# Substitutions in a minibinder against a CENP-V/GFA domain protein

The target is a CENP-V/GFA domain-containing protein from Pseudomonadota.

Target sequence: MAEPITRGYCQCQATAWEFTGAATWQCYCHCDDCRRNCAAPVVAWLGVPLRQFRWTGAAPKTRESSPGVFRHFCADCGSPMGFEADHYAGGMHLYAGSLEHPETFAPTFHVNYQAKLPWLQMNDDLVKYDGTLLHNPEDLSTYD

Starting binder sequence: QTAKQILQRFQFLLFAASGESDADLDKAIEIARKTIEKASKTDPALAARLQANLNSFLDHVEDRRERLRRRAQQ

All structures and binding outcomes here are computational predictions, and none has been measured experimentally.

## 1. D59H

D59H greatly decreases predicted affinity relative to the parent, meaning the best design so far. In binder helix 3, Asp59 rests against target Pro49 and forms a salt bridge with Arg51. The variant cannot be placed reliably on the target, so any explanation is an inference: the bulkier histidine ring may fit poorly here.

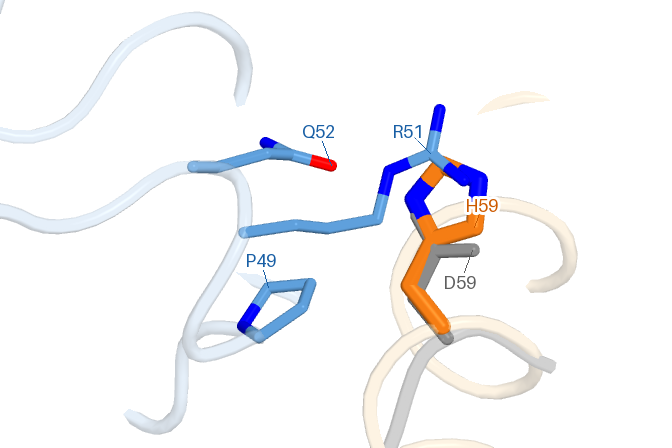
D59H overlaid on the parent's pose, with the old side chain gray, the new one orange, and target Pro49, Arg51 and Gln52 blue. Here and below, any dashes link polar atoms that lie close in one sampled model; some don't hold up in repeat predictions, and the text doesn't count them.

## 2. H60W

With H60W, predicted affinity is lower. The parent's His60, in helix 3, nestles among target Trp25, Val48, Pro49 and Ala89 and hydrogen bonds to Thr24 and the Gly90 backbone. No dependable complex emerges with tryptophan, which is plausibly too large for this enclosed site.

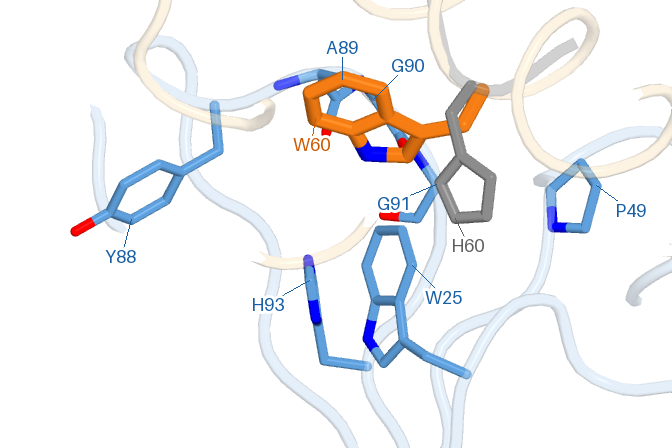
H60W overlaid on the parent's pose, near target Trp25, Pro49 and Gly90.

## 3. H60Y

H60Y also gives a poorer predicted binder, and its placement is uncertain. Tyrosine can hydrogen bond, but its hydroxyl lies farther out than histidine's ring nitrogens. Together, the two substitutions suggest that this position needs histidine's compact size or polar geometry.

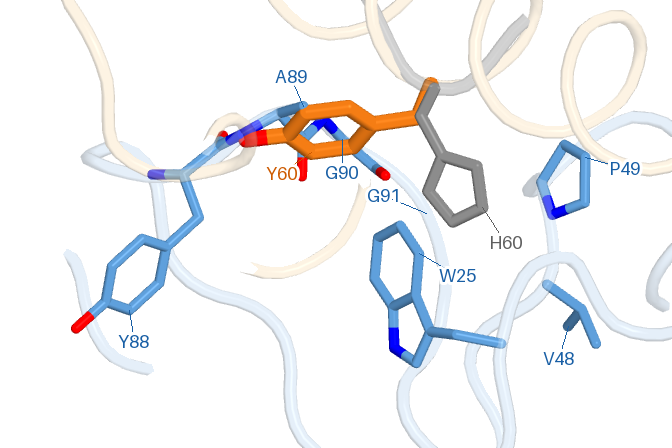
H60Y overlaid on the parent's pose, near target Trp25, Val48 and Gly90.

## 4. S18W

S18W is expected to hurt binding severely. Ser18 of binder helix 1 lies against target Ala89, close enough for their backbones to hydrogen bond. The variant has no convincing bound arrangement, perhaps because an indole ring prevents that close approach.

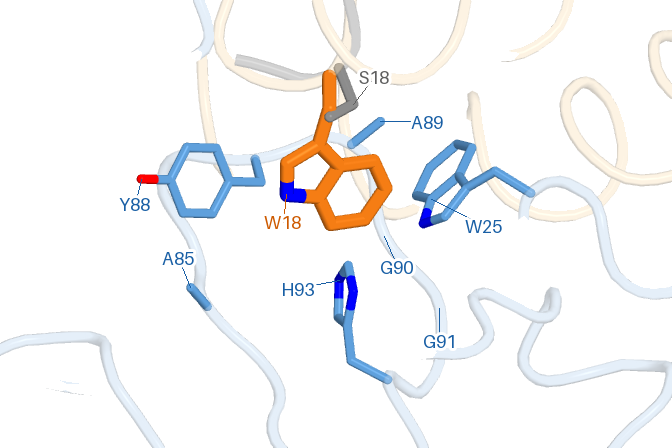
S18W overlaid on the parent's pose, near target Tyr88, Ala89 and Gly90.

## 5. K38R

K38R leaves predicted affinity about the same. In binder helix 2, Lys38 leans on target Tyr143, whereas arginine touches Ser141 and forms a salt bridge with Asp144. The new contacts appear to be worth about as much as the old, and the parent keeps lysine.

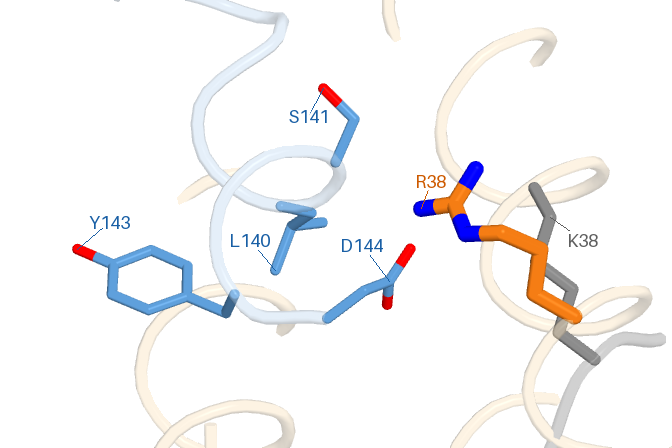
K38R beside target Ser141, Tyr143 and Asp144.

## 6. I6Y

Predicted affinity is essentially unchanged by I6Y, which is not retained. In binder helix 1, tyrosine preserves isoleucine's contact with target Tyr143 and adds packing and a backbone hydrogen bond at Leu140. Losses elsewhere may offset these gains, including the salt bridge from binder Arg9 to target Asp139.

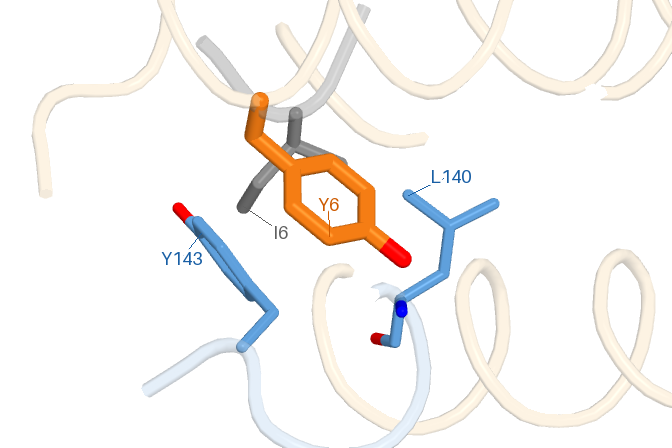
I6Y beside target Leu140 and Tyr143.

## 7. R9I

Predicted affinity decreases sharply with R9I. Arg9, in binder helix 1, pairs with target Asp139 and lies along Leu140. Isoleucine is shorter, branched and uncharged, so lost reach and charge are plausible causes, although the modelled complex is too uncertain to confirm this.

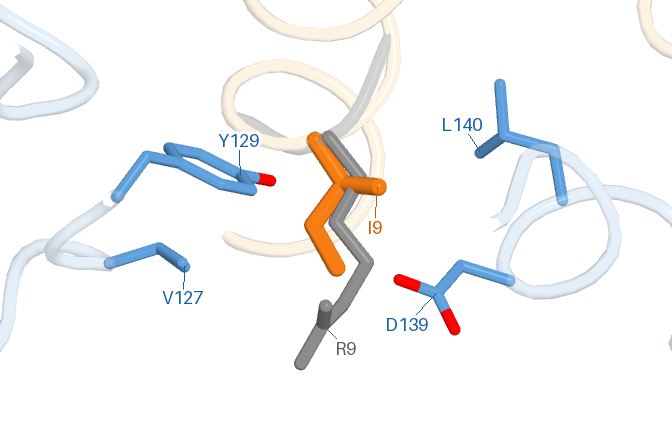
R9I overlaid on the parent's pose, near target Asp139 and Leu140.

## 8. F57N

F57N makes a much poorer predicted binder. Phe57 of binder helix 3 packs against target Trp25, a hydrophobic contact that a small polar amide is unlikely to replace. The variant yields no trustworthy binding geometry.

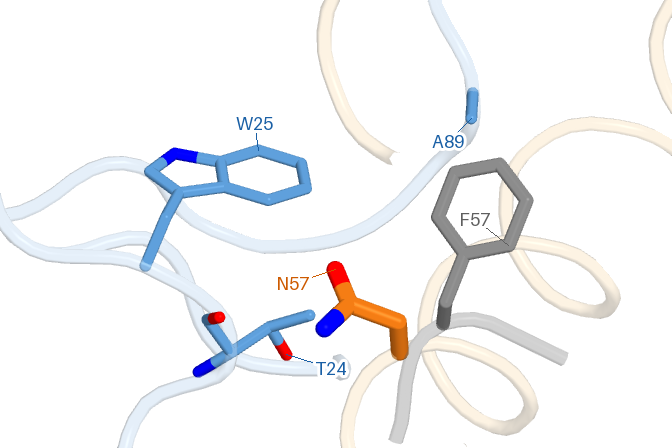
F57N overlaid on the parent's pose, near target Thr24, Trp25 and Ala89.

## 9. Q8L

For Q8L, predicted affinity is far lower. Gln8 in binder helix 1 touches target Thr108, Leu126 and Val127. These partly hydrophobic neighbours might seem to suit leucine, yet the variant finds no reliable position. Glutamine's length or polar tip may be needed.

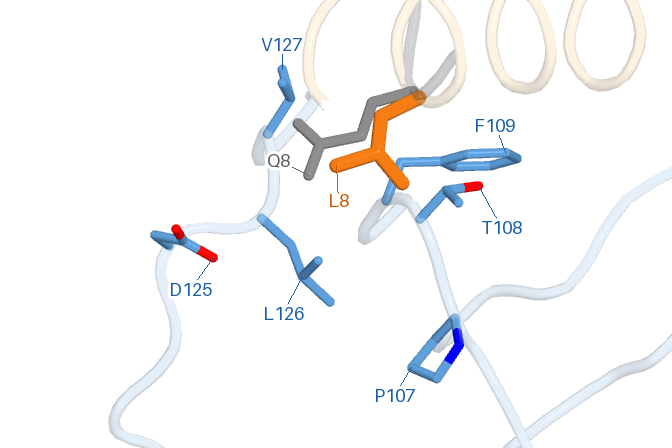
Q8L overlaid on the parent's pose, near target Thr108, Leu126 and Val127.

## 10. Q8F

Q8F is likewise expected to hurt a great deal, and again the complex is uncertain. Two hydrophobic side chains of different sizes both fare badly, which suggests that the target loops here prefer a slender polar group.

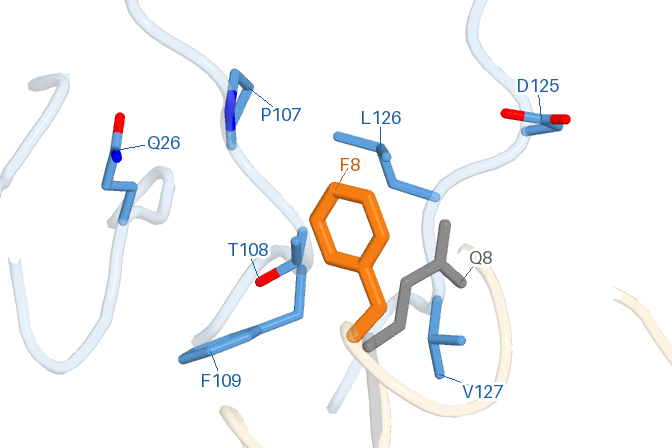
Q8F overlaid on the parent's pose, near target Thr108, Phe109 and Val127.

## 11. R9K

R9K increases predicted affinity, and this variant becomes the parent. Where arginine engages target Asp139 and Leu140, lysine contacts Thr142 and forms a salt bridge with Asp144. Binder Gln1 and Phe10 also gain contacts at the target's C-terminus, while binder Phe12 and Leu13 lose some packing. Unlike isoleucine, lysine keeps a flexible positive charge, which probably suits this acidic segment.

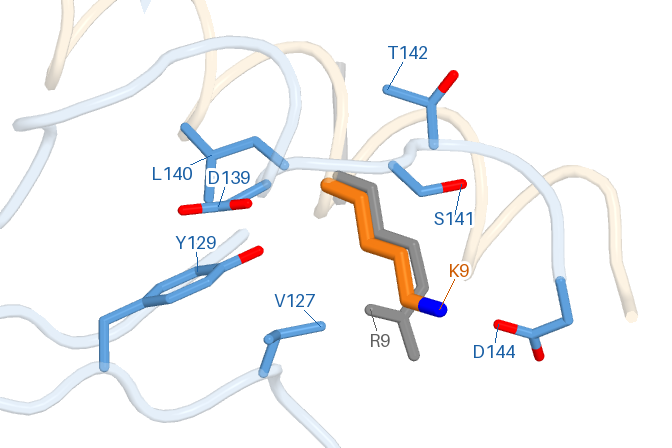
R9K beside target Asp139, Leu140, Thr142 and Asp144.

## 12. S56A

S56A causes a large decrease in predicted affinity. Ser56 in binder helix 3 hydrogen bonds to target Thr24; alanine touches Thr24 and Pro49 but cannot make that bond. Farther away, binder Lys9 loses its salt bridge to target Asp144. Either loss could contribute in this parent.

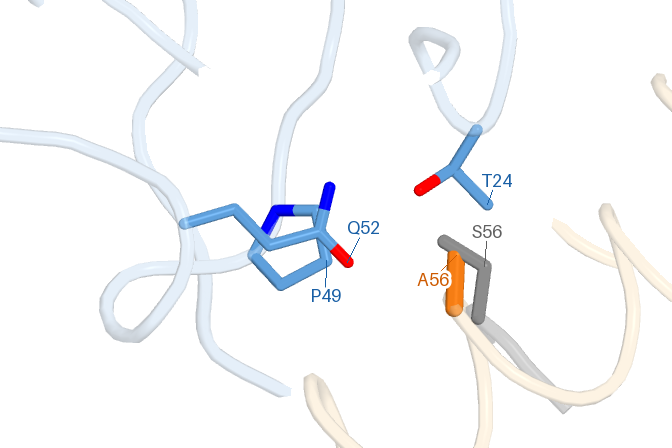
S56A beside target Thr24, Pro49 and Gln52.

## 13. F10Q/R64L/R71F

F10Q/R64L/R71F is a far poorer predicted binder. In the parent, Phe10 of helix 1 touches target Thr142. In binder helix 3, Arg64 hydrogen bonds to the target backbone at Asp86 and Tyr88, and Arg71 forms salt bridges with target Glu64 and Asp86. Hydrophobic side chains cannot supply these polar interactions, but with no credible complex and three simultaneous changes, the cause stays unassigned.

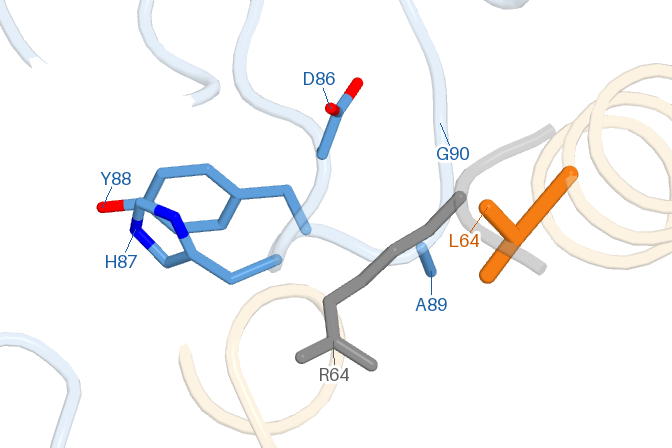
R64L beside target Asp86, His87, Tyr88 and Ala89.

## 14. S18D/D59A/D63S

Predicted affinity is much lower with S18D/D59A/D63S. The parent's Ser18 hydrogen bonds to the backbone of target Ala89, its Asp59 contacts target Pro49 and Arg51, and its Asp63 meets target Leu50, Gly90 and Gly91. How the variant would sit is unclear. A new charge at a tight contact, shorter side chains on helix 3, or both could be responsible.

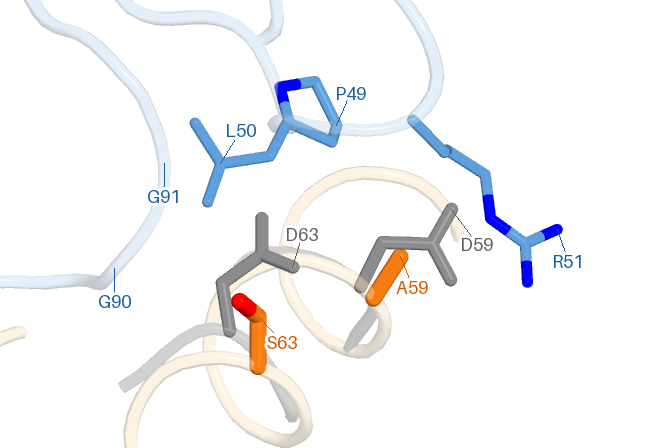
D59A/D63S overlaid on the parent's pose, near target Pro49, Leu50, Arg51 and Gly90.

## 15. L7E/S56A/D59N

L7E/S56A/D59N is a better predicted binder, and all three substitutions pass into the parent. Binder position 7, in helix 1, makes no persistent target contact before or after. Binder Asn59 keeps the packing against target Pro49 and Arg51 and adds a hydrogen bond to Gln52. Binder Ala56 again trades its hydrogen bond to target Thr24 for contact with Pro49.

S56A is strongly unfavourable alone, so its effect appears to be changed or outweighed by its companions. The new hydrogen bond may compensate, but no variant separates D59N from L7E.

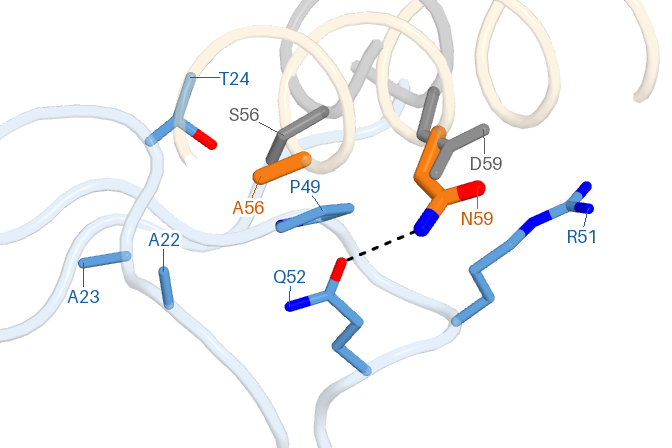
S56A/D59N beside target Thr24, Pro49, Arg51 and Gln52.

## 16. G19K

G19K has no clear effect on predicted affinity, so glycine stays. Gly19 of binder helix 1 only grazes target His87 and Tyr88, whereas lysine packs and hydrogen bonds with Tyr88 and Thr132. The contacts do not explain why this brings no benefit.

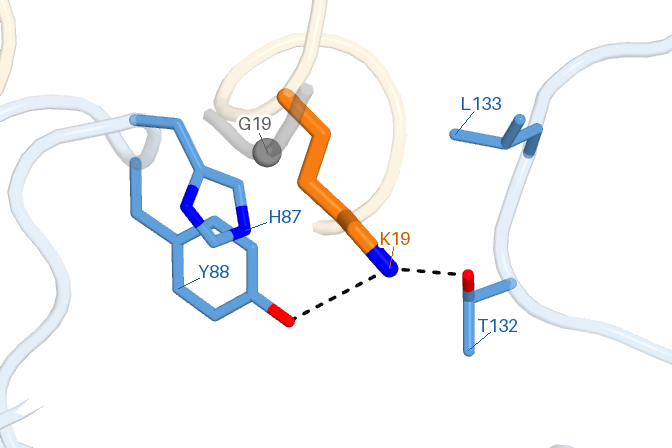
G19K beside target His87, Tyr88 and Thr132.

## 17. L13T

With L13T, predicted affinity decreases steeply. Leu13 in binder helix 1 spans target Leu134 and Leu140, but threonine reaches only Leu140. Neighbouring binder Phe12 also loses contact with target Thr132. The shorter, more polar side chain probably leaves this hydrophobic patch underfilled.

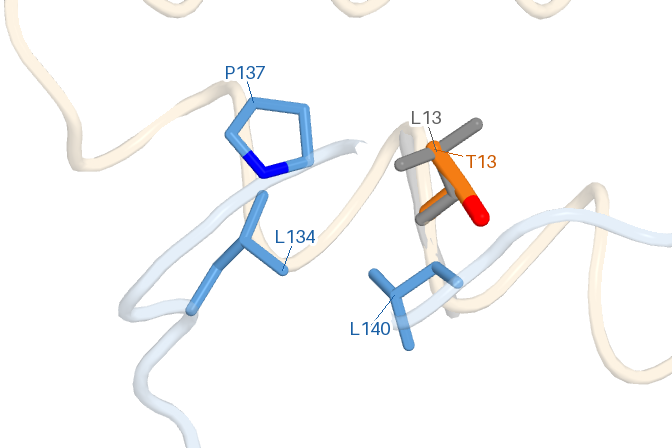
L13T beside target Leu134, Pro137 and Leu140.

## 18. R67I

R67I is expected to help greatly and is carried forward. In binder helix 3, Arg67 lies against target Leu50 with no salt bridge to the target, while isoleucine settles against Ala89. Binder Glu62 gains a salt bridge with target Arg51, and binder Arg64 a hydrogen bond to the backbone of target Ala89. A compact hydrophobic side chain may let the helix seat more snugly.

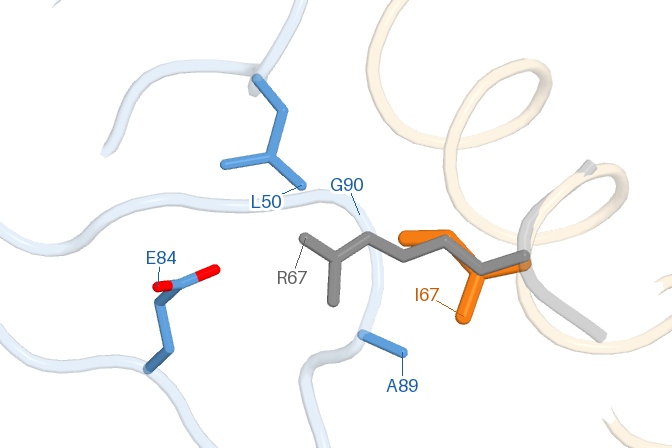
R67I beside target Leu50, Ala89 and Gly90.

## 19. Q8N/Q11L/F12S

Predicted affinity is far lower for Q8N/Q11L/F12S, and the parent stands. In binder helix 1, Gln8 and Gln11 hydrogen bond to the target backbone at Val127 and Gln26, respectively; their replacements merely touch target Thr108. Binder Phe12 covers target Phe109, Val111, Tyr129 and Thr132 through Leu134, while serine reaches only Tyr129. All three positions lose interactions, so none can be singled out.

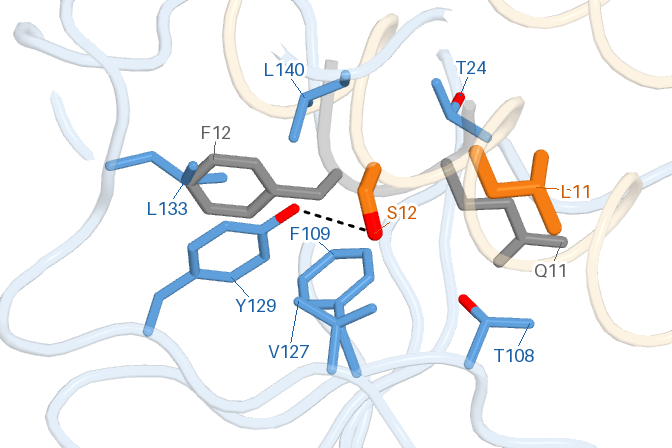
Q11L/F12S beside target Thr108, Phe109 and Tyr129.

## The resulting design

The best design overall is variant 18, which carries L7E/R9K/S56A/D59N/R67I. Its predicted affinity is far higher than that of the starting binder, and its interface is modelled with confidence.

Final binder sequence: QTAKQIEQKFQFLLFAASGESDADLDKAIEIARKTIEKASKTDPALAARLQANLNAFLNHVEDRREILRRRAQQ

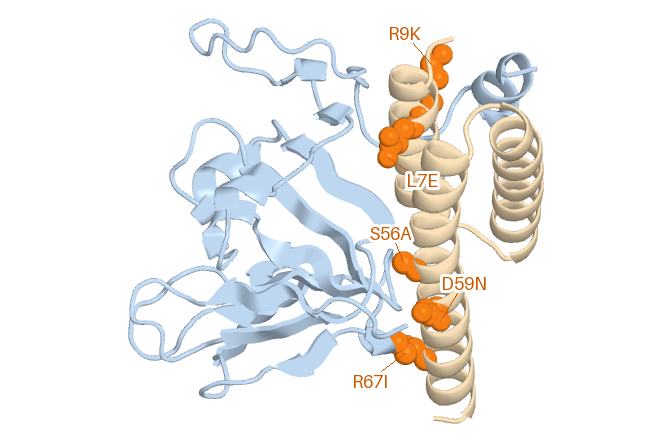
The final complex, with the target pale blue, the binder pale orange, and side chains that differ from the start as orange spheres.

## What this target wants from a binder

On binder helix 1, the predictions favour a hydrophobic centre with polar edges. Phe12, Leu13 and Phe15 cover the target surface around Phe109, Val111, Leu134 and Leu140, while binder Gln8 and Gln11 reach the target backbone. Position 9 suits a flexible positive residue facing the target's acidic C-terminus, with lysine the best tested, and position 18 suits a small serine.

On binder helix 3, they favour phenylalanine at 57, histidine at 60 beside target Gly90, and isoleucine at 67 against target Ala89. Binder Asp63, Arg64 and Arg71 supply polar contacts, although none is tested alone. Binder Ala56 and Asn59 are supported only in combination with Glu7.

The predictions argue against larger rings at binder positions 18, 59 and 60, hydrophobic replacements at 8 and 9, and small polar residues at 13 and 57. Extra contacts at 6, 19 and 38 bring no clear predicted gain, so a new interaction must be judged by its effect on the whole interface.